# Tuning an antibody Fv against LSm6, step by step

The target is U6 snRNA-associated Sm-like protein LSm6, from Saccharomycetales.

Target sequence: MDTEEQKKTTNSVANYLSGITSSPVIVKLNNGFEYHGILSSIDGFMNIVLEKCSEQVGSKVVKNYNELFLRGNNVMYISQA

Starting Fv, with heavy (HC) and light (LC) chains each numbered sequentially: VH: QVQLQESGPGLVKPSETLSLTCTVSGFSDTFYEIHWVRQAPGKGLEWLGVINDEGETLYNTPFTSRLTISVDTSKNQFSLKLSSVTAADTAVYYCARAETLRLLHWGQGTLVTVSS VL: EIVLTQSPDFQSVTPKEKVTITCRASQSVSTVLHWYQQKPDQSPKLLIKHASQLLSGIPSRFSGSGSGTDFTLTINSLEAEDAATYYCQQYLNYVYTFGQGTKLEIK

The two are predicted to dock like this:
């Protein structure tokens, strides 16, 4: 519940996304993986590009990526780090 | 290398449906977004819409009532249908593949003229 | 709707000169602004992503800057092959929007 609330902006999705692009974020996927990186891009399908990203499982860093594409249908939430 | 090729009739009569196909080859991954962009003669680029690998679409607002974008994944073919065309729909039509949400791979474009 | 307005619409330029093209957004797009080059009778080509990041293979004479609402594309020491129309582009409002274009001609 709180996860979906964090995906919503108050009334202006474009203003919210503009405010968090180029910022550190945490993206949680439906499979439980977390991705910690710099939000580079996001579109209307919730597809996300992260830069300088770490993949984490249970707080353990599993892998690092210079650039990672995350499909929107797998995204549970996006939050500022 | 990803390659895109538009095809379809070059001439369409007013009030009819413009129908184009984009054939895509050289896919290196399973995810894709295919965009349609047009350019009227001597004018700038106009984004029409996008379809993803799950068949979900987003359309530019002026076109929501006339535009249908679809995919046949077994053939890697993407279709654009624009109904009720007028002379204002005369343009070069491009398909383009997004990579990391940027339009990196473009077809060569195909001119469609709407005329009696 | 976010509107991108470019300036100038057209510029006749001499080789080796510095060229500056501007793009103004009707509301902030942060750094999510991209630049495309379209040479005559060719498809558009992405030059710069995220306001300032040059794509691989693009000559270093191209650069971009800006954030928020005001952006520039600069060609330092223009070459004849740079004769083209340049478009800025964004997609933060669920739709991809292009500026109206800036045409550069040699001479």

Nothing here has been measured: the structures and all effects on binding are a model's predictions.

## The light-chain loops and CDR-H2

The first step is LC Y94Q, and its predicted binding resembles that of the starting design, our reference until a variant beats it. The CDR-L3 tyrosine rests against target V13 and G44. Glutamine keeps only G44, and LC V32 loses touch with target T21. The aromatic ring seems to offer little net benefit.

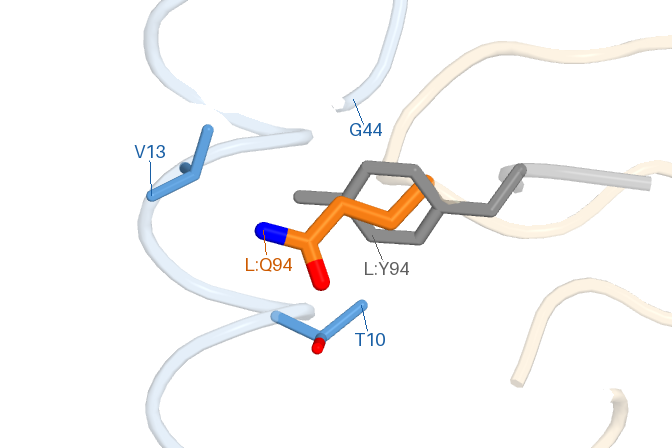
LC Y94Q, old side chain in gray and new in orange, with target T10, V13 and G44 in blue. Only one of the repeated predictions is pictured each time, with dashes for its possible hydrogen bonds; the text follows the consensus of the predictions, so the two can differ.

Next is HC N52Y with LC L92T, which one would expect to bind more weakly than the reference. Beforehand, HC N52 lies against target F45 and LC L92 against target S18. The variant cannot be placed reliably on the target, so its contacts are unknown. Tyrosine may crowd F45, but either mutation could be responsible.

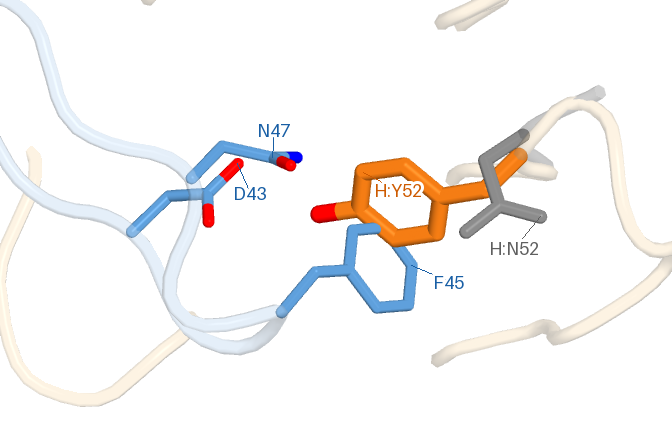
HC N52Y laid onto the reference pose, with target D43, F45 and N47.

Once LC S30G is introduced, the modelled binder is neither tighter nor weaker. This CDR-L1 serine touches target S18 and hydrogen-bonds to T21, whereas glycine only grazes target S22. The bond may be worth little because water can replace it.

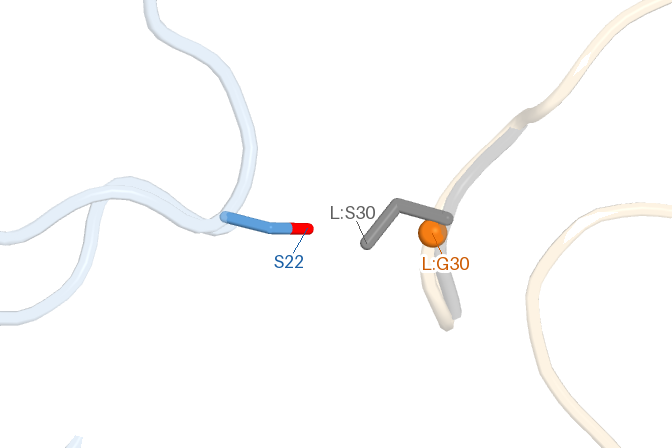
LC S30G near target S22, with the old binder laid onto the new pose.

Predicted binding by LC Q53V/L92Q is much like that of the reference. Valine gives up a faint contact with target E51, while glutamine at LC 92 meets target S18 as leucine does. A new contact between HC T64 and target T3 brings no evident gain.

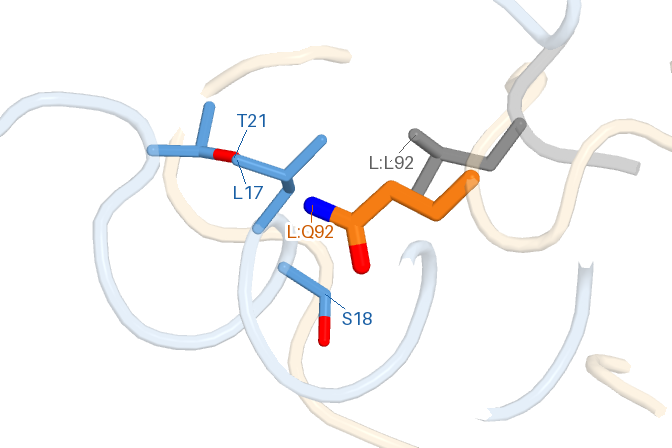
LC L92Q with target L17, S18 and T21.

## Around target E67 and E51

One would expect HC R102T to bind just as tightly as the reference. The CDR-H3 arginine forms a salt bridge with target E67, and threonine makes no lasting contact. LC K49 also pairs with E67, which may explain why the arginine is dispensable.

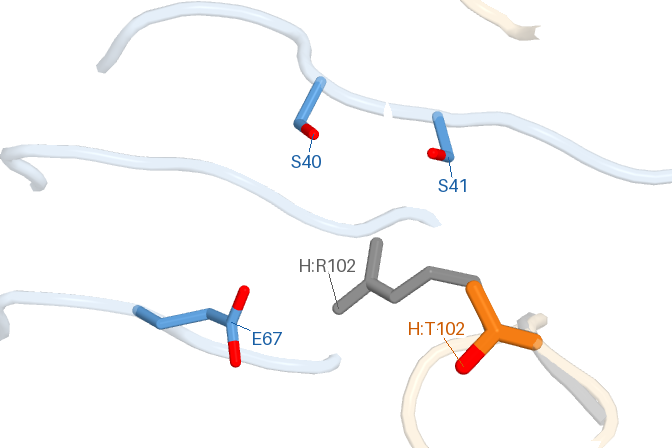
HC R102T with target S40, S41 and E67.

With LC Q53M in place, the Fv is predicted to be no tighter and no weaker. Glutamine and methionine both just skim target E51, so exchanging an amide for a hydrophobic group changes little. The starting design is still the reference.

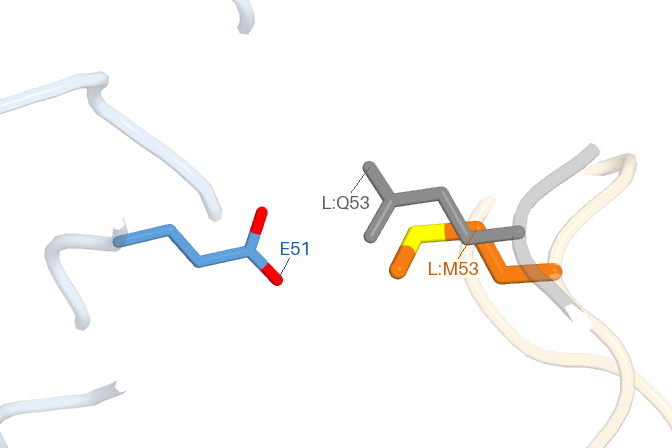
LC Q53M beside target E51.

## The target's G44–F45 loop and its surroundings

Computed binding by LC Y94G surpasses that of the reference. The tyrosine's packing against target V13 and G44 disappears, leaving glycine in light contact with D43 and G44. Contacts alone do not explain the gain. Since glutamine here makes no difference, the benefit may come from removing the side chain altogether, or from backbone shapes that glycine adopts easily. This variant becomes the reference.

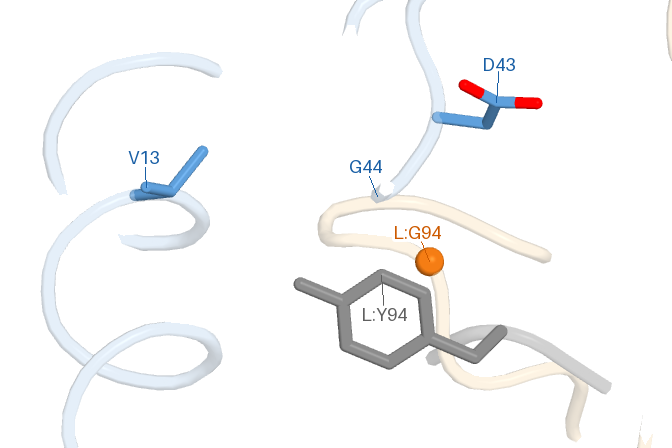
LC Y94G with target V13, D43 and G44.

The next step, HC V50Y, would be expected to bind far more weakly than the new reference. This CDR-H2 valine sits against target F45, and the variant yields no trustworthy pose. A plausible reading is that a compact hydrophobic residue leaves room for the target's ring, while tyrosine competes for that space. Valine stays.

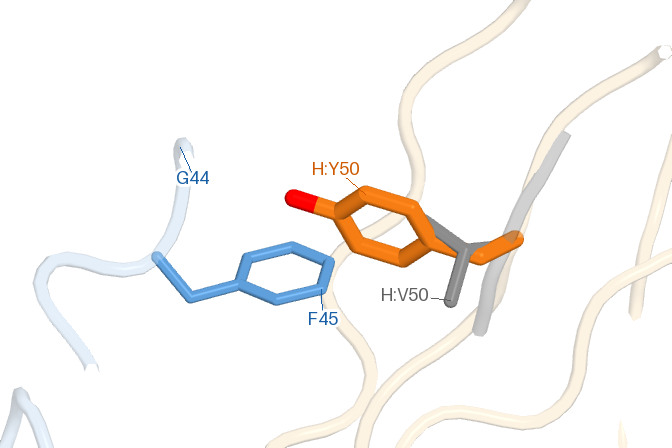
HC V50Y laid onto the reference pose, with target G44 and F45.

Introducing LC V95I leaves predicted binding where it is. Isoleucine's extra carbon turns a glancing contact between CDR-L3 and target T10 into real packing, apparently too small a change to matter, and the mutation is not kept.

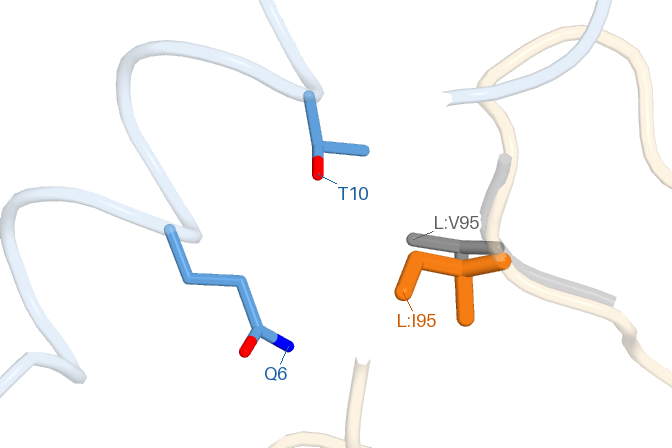
LC V95I with target Q6 and T10.

For HC F31Q with LC G94N, modelled binding trails that of the reference. In the reference, the CDR-H1 phenylalanine leans on target F69 and R71, and the glycine brushes target D43 and G44. The variant's pose is too uncertain to read. Losing aromatic packing and restoring a side chain at LC 94 are both possible costs, and this step cannot separate them.

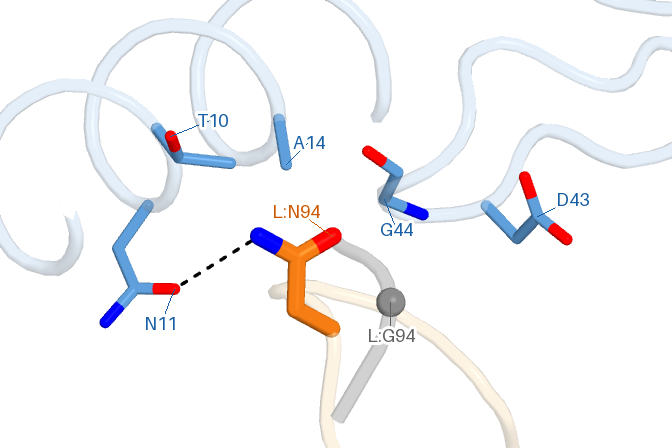
LC G94N with target T10, N11, A14, D43 and G44.

## Polar contacts and the helix at target S18

One would expect LC H50L to hold the target about as tightly as the reference does. The CDR-L2 histidine packs against target S40 and hydrogen-bonds to it, while leucine only grazes S40, E51 and E67. Hydrogen bonds from LC S30 to the target's T21 backbone and from LC T31 to target S22 also vanish, suggesting that this polar patch contributes modestly.

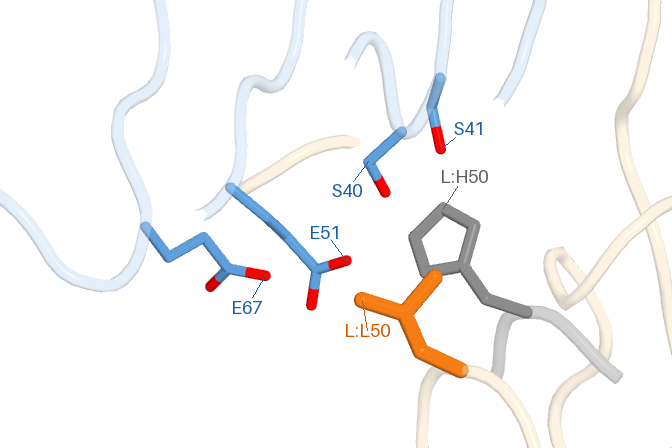
LC H50L with target S40, S41, E51 and E67.

After LC Q27N/L92I, computed binding is neither stronger nor weaker. The shorter asparagine drops a marginal contact with target N15. Isoleucine at LC 92 settles against target T21 in place of leucine's L17 and S18, seemingly an even trade.

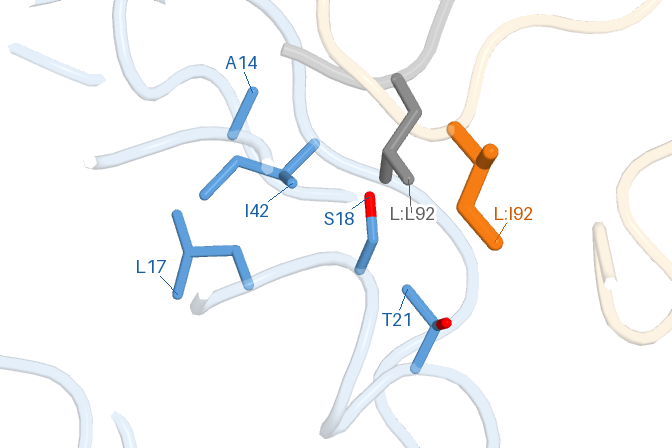
LC L92I with target A14, L17, S18, T21 and I42.

Predicted binding by HC T57W with LC T31Q falls short of the reference. Originally, HC T57 just reaches target F45, and LC T31 hydrogen-bonds to target S22. No dependable structure shows what replaces these contacts. The S22 bond is lost without penalty in the LC H50L variant, so added bulk at either position is a likelier cause than that bond alone.

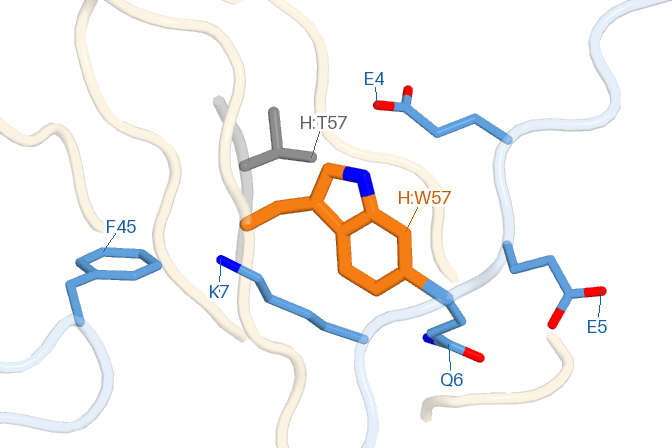
HC T57W with target E4, E5, Q6, K7 and F45.

HC E54R with LC L92I would be expected to bind as well as the reference. The CDR-H2 glutamate has a salt bridge to target R71 and a hydrogen bond to N73, whereas arginine simply lies against N73. Isoleucine keeps target S18 but not L17, and LC S30 loses its bond to the target's T21 backbone. The charge reversal may be tolerated because HC D53 also pairs with target R71. The reference still carries only LC Y94G.

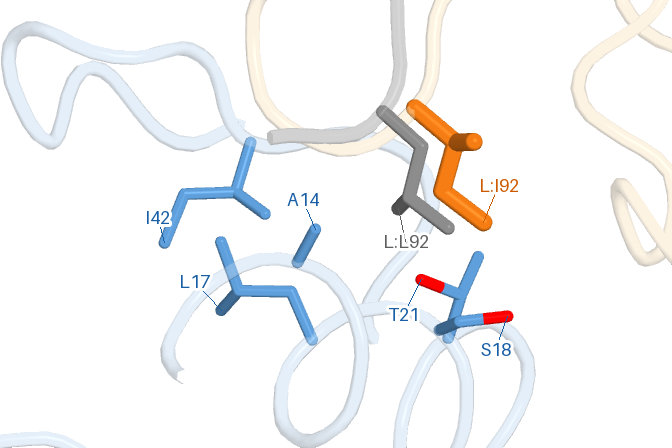
LC L92I in this variant, with target A14, L17, S18, T21 and I42.

## The strands around target D43 and F69

Once HC E33Q and LC Y91N are introduced, the Fv becomes a far tighter binder by prediction. The CDR-H1 glutamate touches target F45 and hydrogen-bonds to N47, but it also holds a negative charge close to target D43. Glutamine, similar in size but neutral, hydrogen-bonds to D43 instead.

At LC 91, asparagine retains a hydrogen bond to target S41 without the tyrosine's packing. Elsewhere, HC F31 gains contact with target N47, and LC H50 bonds to the target's S40 backbone. Relief of charge repulsion is the natural explanation, though neither mutation is tested alone. Both enter the reference.

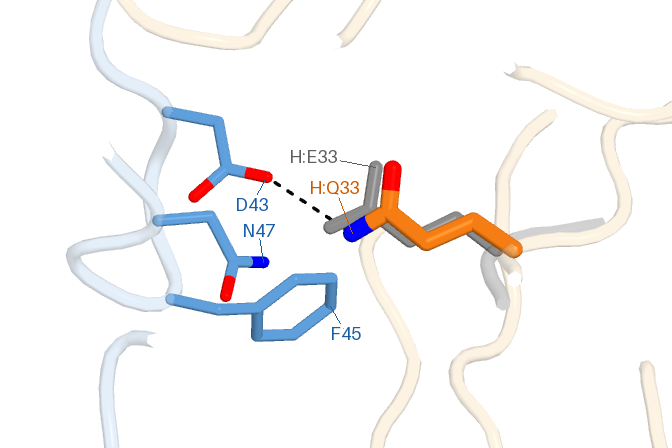
HC E33Q with target D43, F45 and N47.

One would expect HC T100L with LC N93D to bind more tightly than this reference. The CDR-H3 threonine contacts target V49 and F69, and leucine keeps both while reaching E67. At LC 93, aspartate retains faint contacts with target L17, I42 and G44 and also brushes D43. HC F31 loses target N47. A larger hydrophobic side chain plausibly suits the V49 and F69 surface, but the credit belongs to the pair, and both are carried forward.

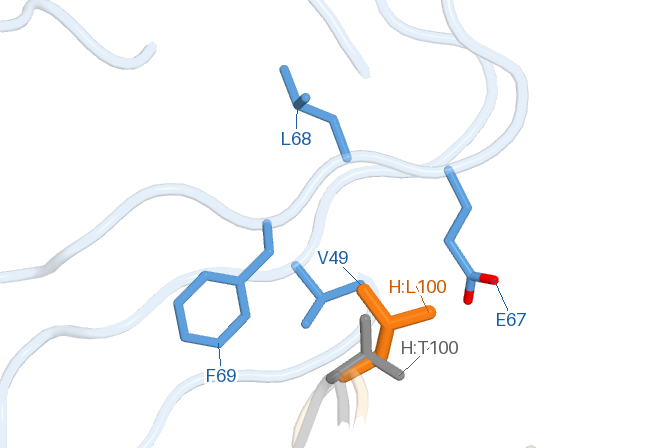
HC T100L with target V49, E67, L68 and F69.

Modelled binding by HC L101S with LC Q53H falls far behind that of the reference. The CDR-H3 leucine nestles among target S41, I42, D43, N47, V49 and F69. Small, polar serine only skims S41, D43, V49 and F69. LC Q53 by now hydrogen-bonds to target E51, and histidine makes no stable contact. Losing the leucine is probably the larger cost, since LC 53 tolerates valine and methionine, although those steps predate its hydrogen bond. Neither mutation is kept.

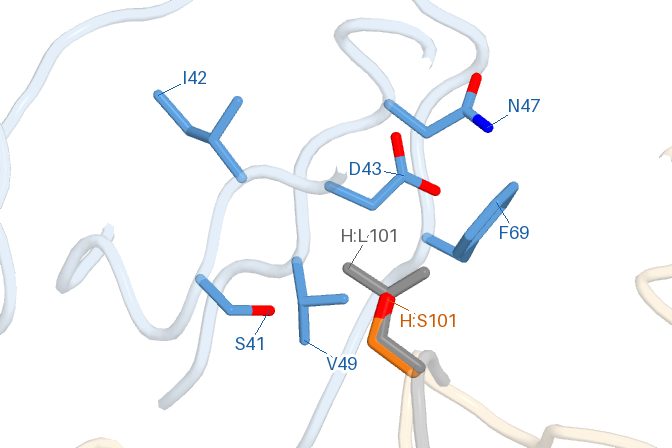
HC L101S with target S41, I42, D43, N47, V49 and F69.

## The whole interface

The best design of the series carries HC E33Q/T100L and LC Y91N/N93D/Y94G. It is predicted to bind far better than the start, with a confidently modelled interface.

Final sequence: VH: QVQLQESGPGLVKPSETLSLTCTVSGFSDTFYQIHWVRQAPGKGLEWLGVINDEGETLYNTPFTSRLTISVDTSKNQFSLKLSSVTAADTAVYYCARAELLRLLHWGQGTLVTVSS VL: EIVLTQSPDFQSVTPKEKVTITCRASQSVSTVLHWYQQKPDQSPKLLIKHASQLLSGIPSRFSGSGSGTDFTLTINSLEAEDAATYYCQQNLDGVYTFGQGTKLEIK

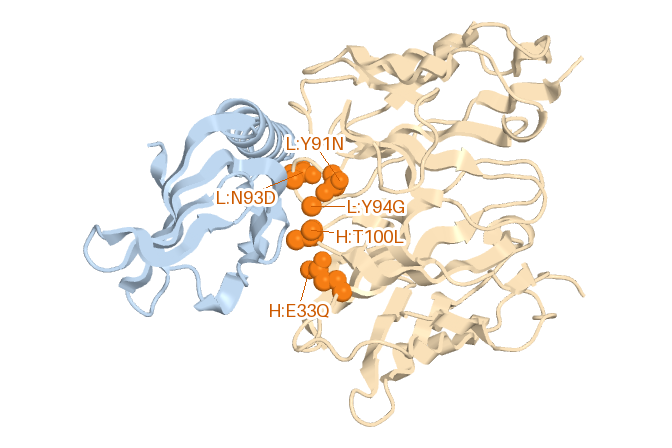
The final complex, with the target in pale blue, the binder in pale orange and side chains that differ from the start as orange spheres.

The predictions favor a binder that covers the target's strands with hydrophobic side chains: leucines at HC 100 and 101 over target V49 and F69, and phenylalanine at HC 31 against target F69 and R71. Facing target D43, they favor a neutral hydrogen-bonding residue at HC 33, accompanied by asparagine at LC 91. These preferences, like that for aspartate at LC 93, are inferred from paired mutations. Single mutations support a compact valine at HC 50 against target F45, and glycine at LC 94 beside target G44.

There is more latitude at LC 30, 50 and 95, and the salt bridges from HC 54 and HC 102 each appear expendable. The changes to avoid, on these predictions, are large aromatics in CDR-H2 around target F45, a negative charge at HC 33, and polar replacements for HC F31 or, especially, HC L101.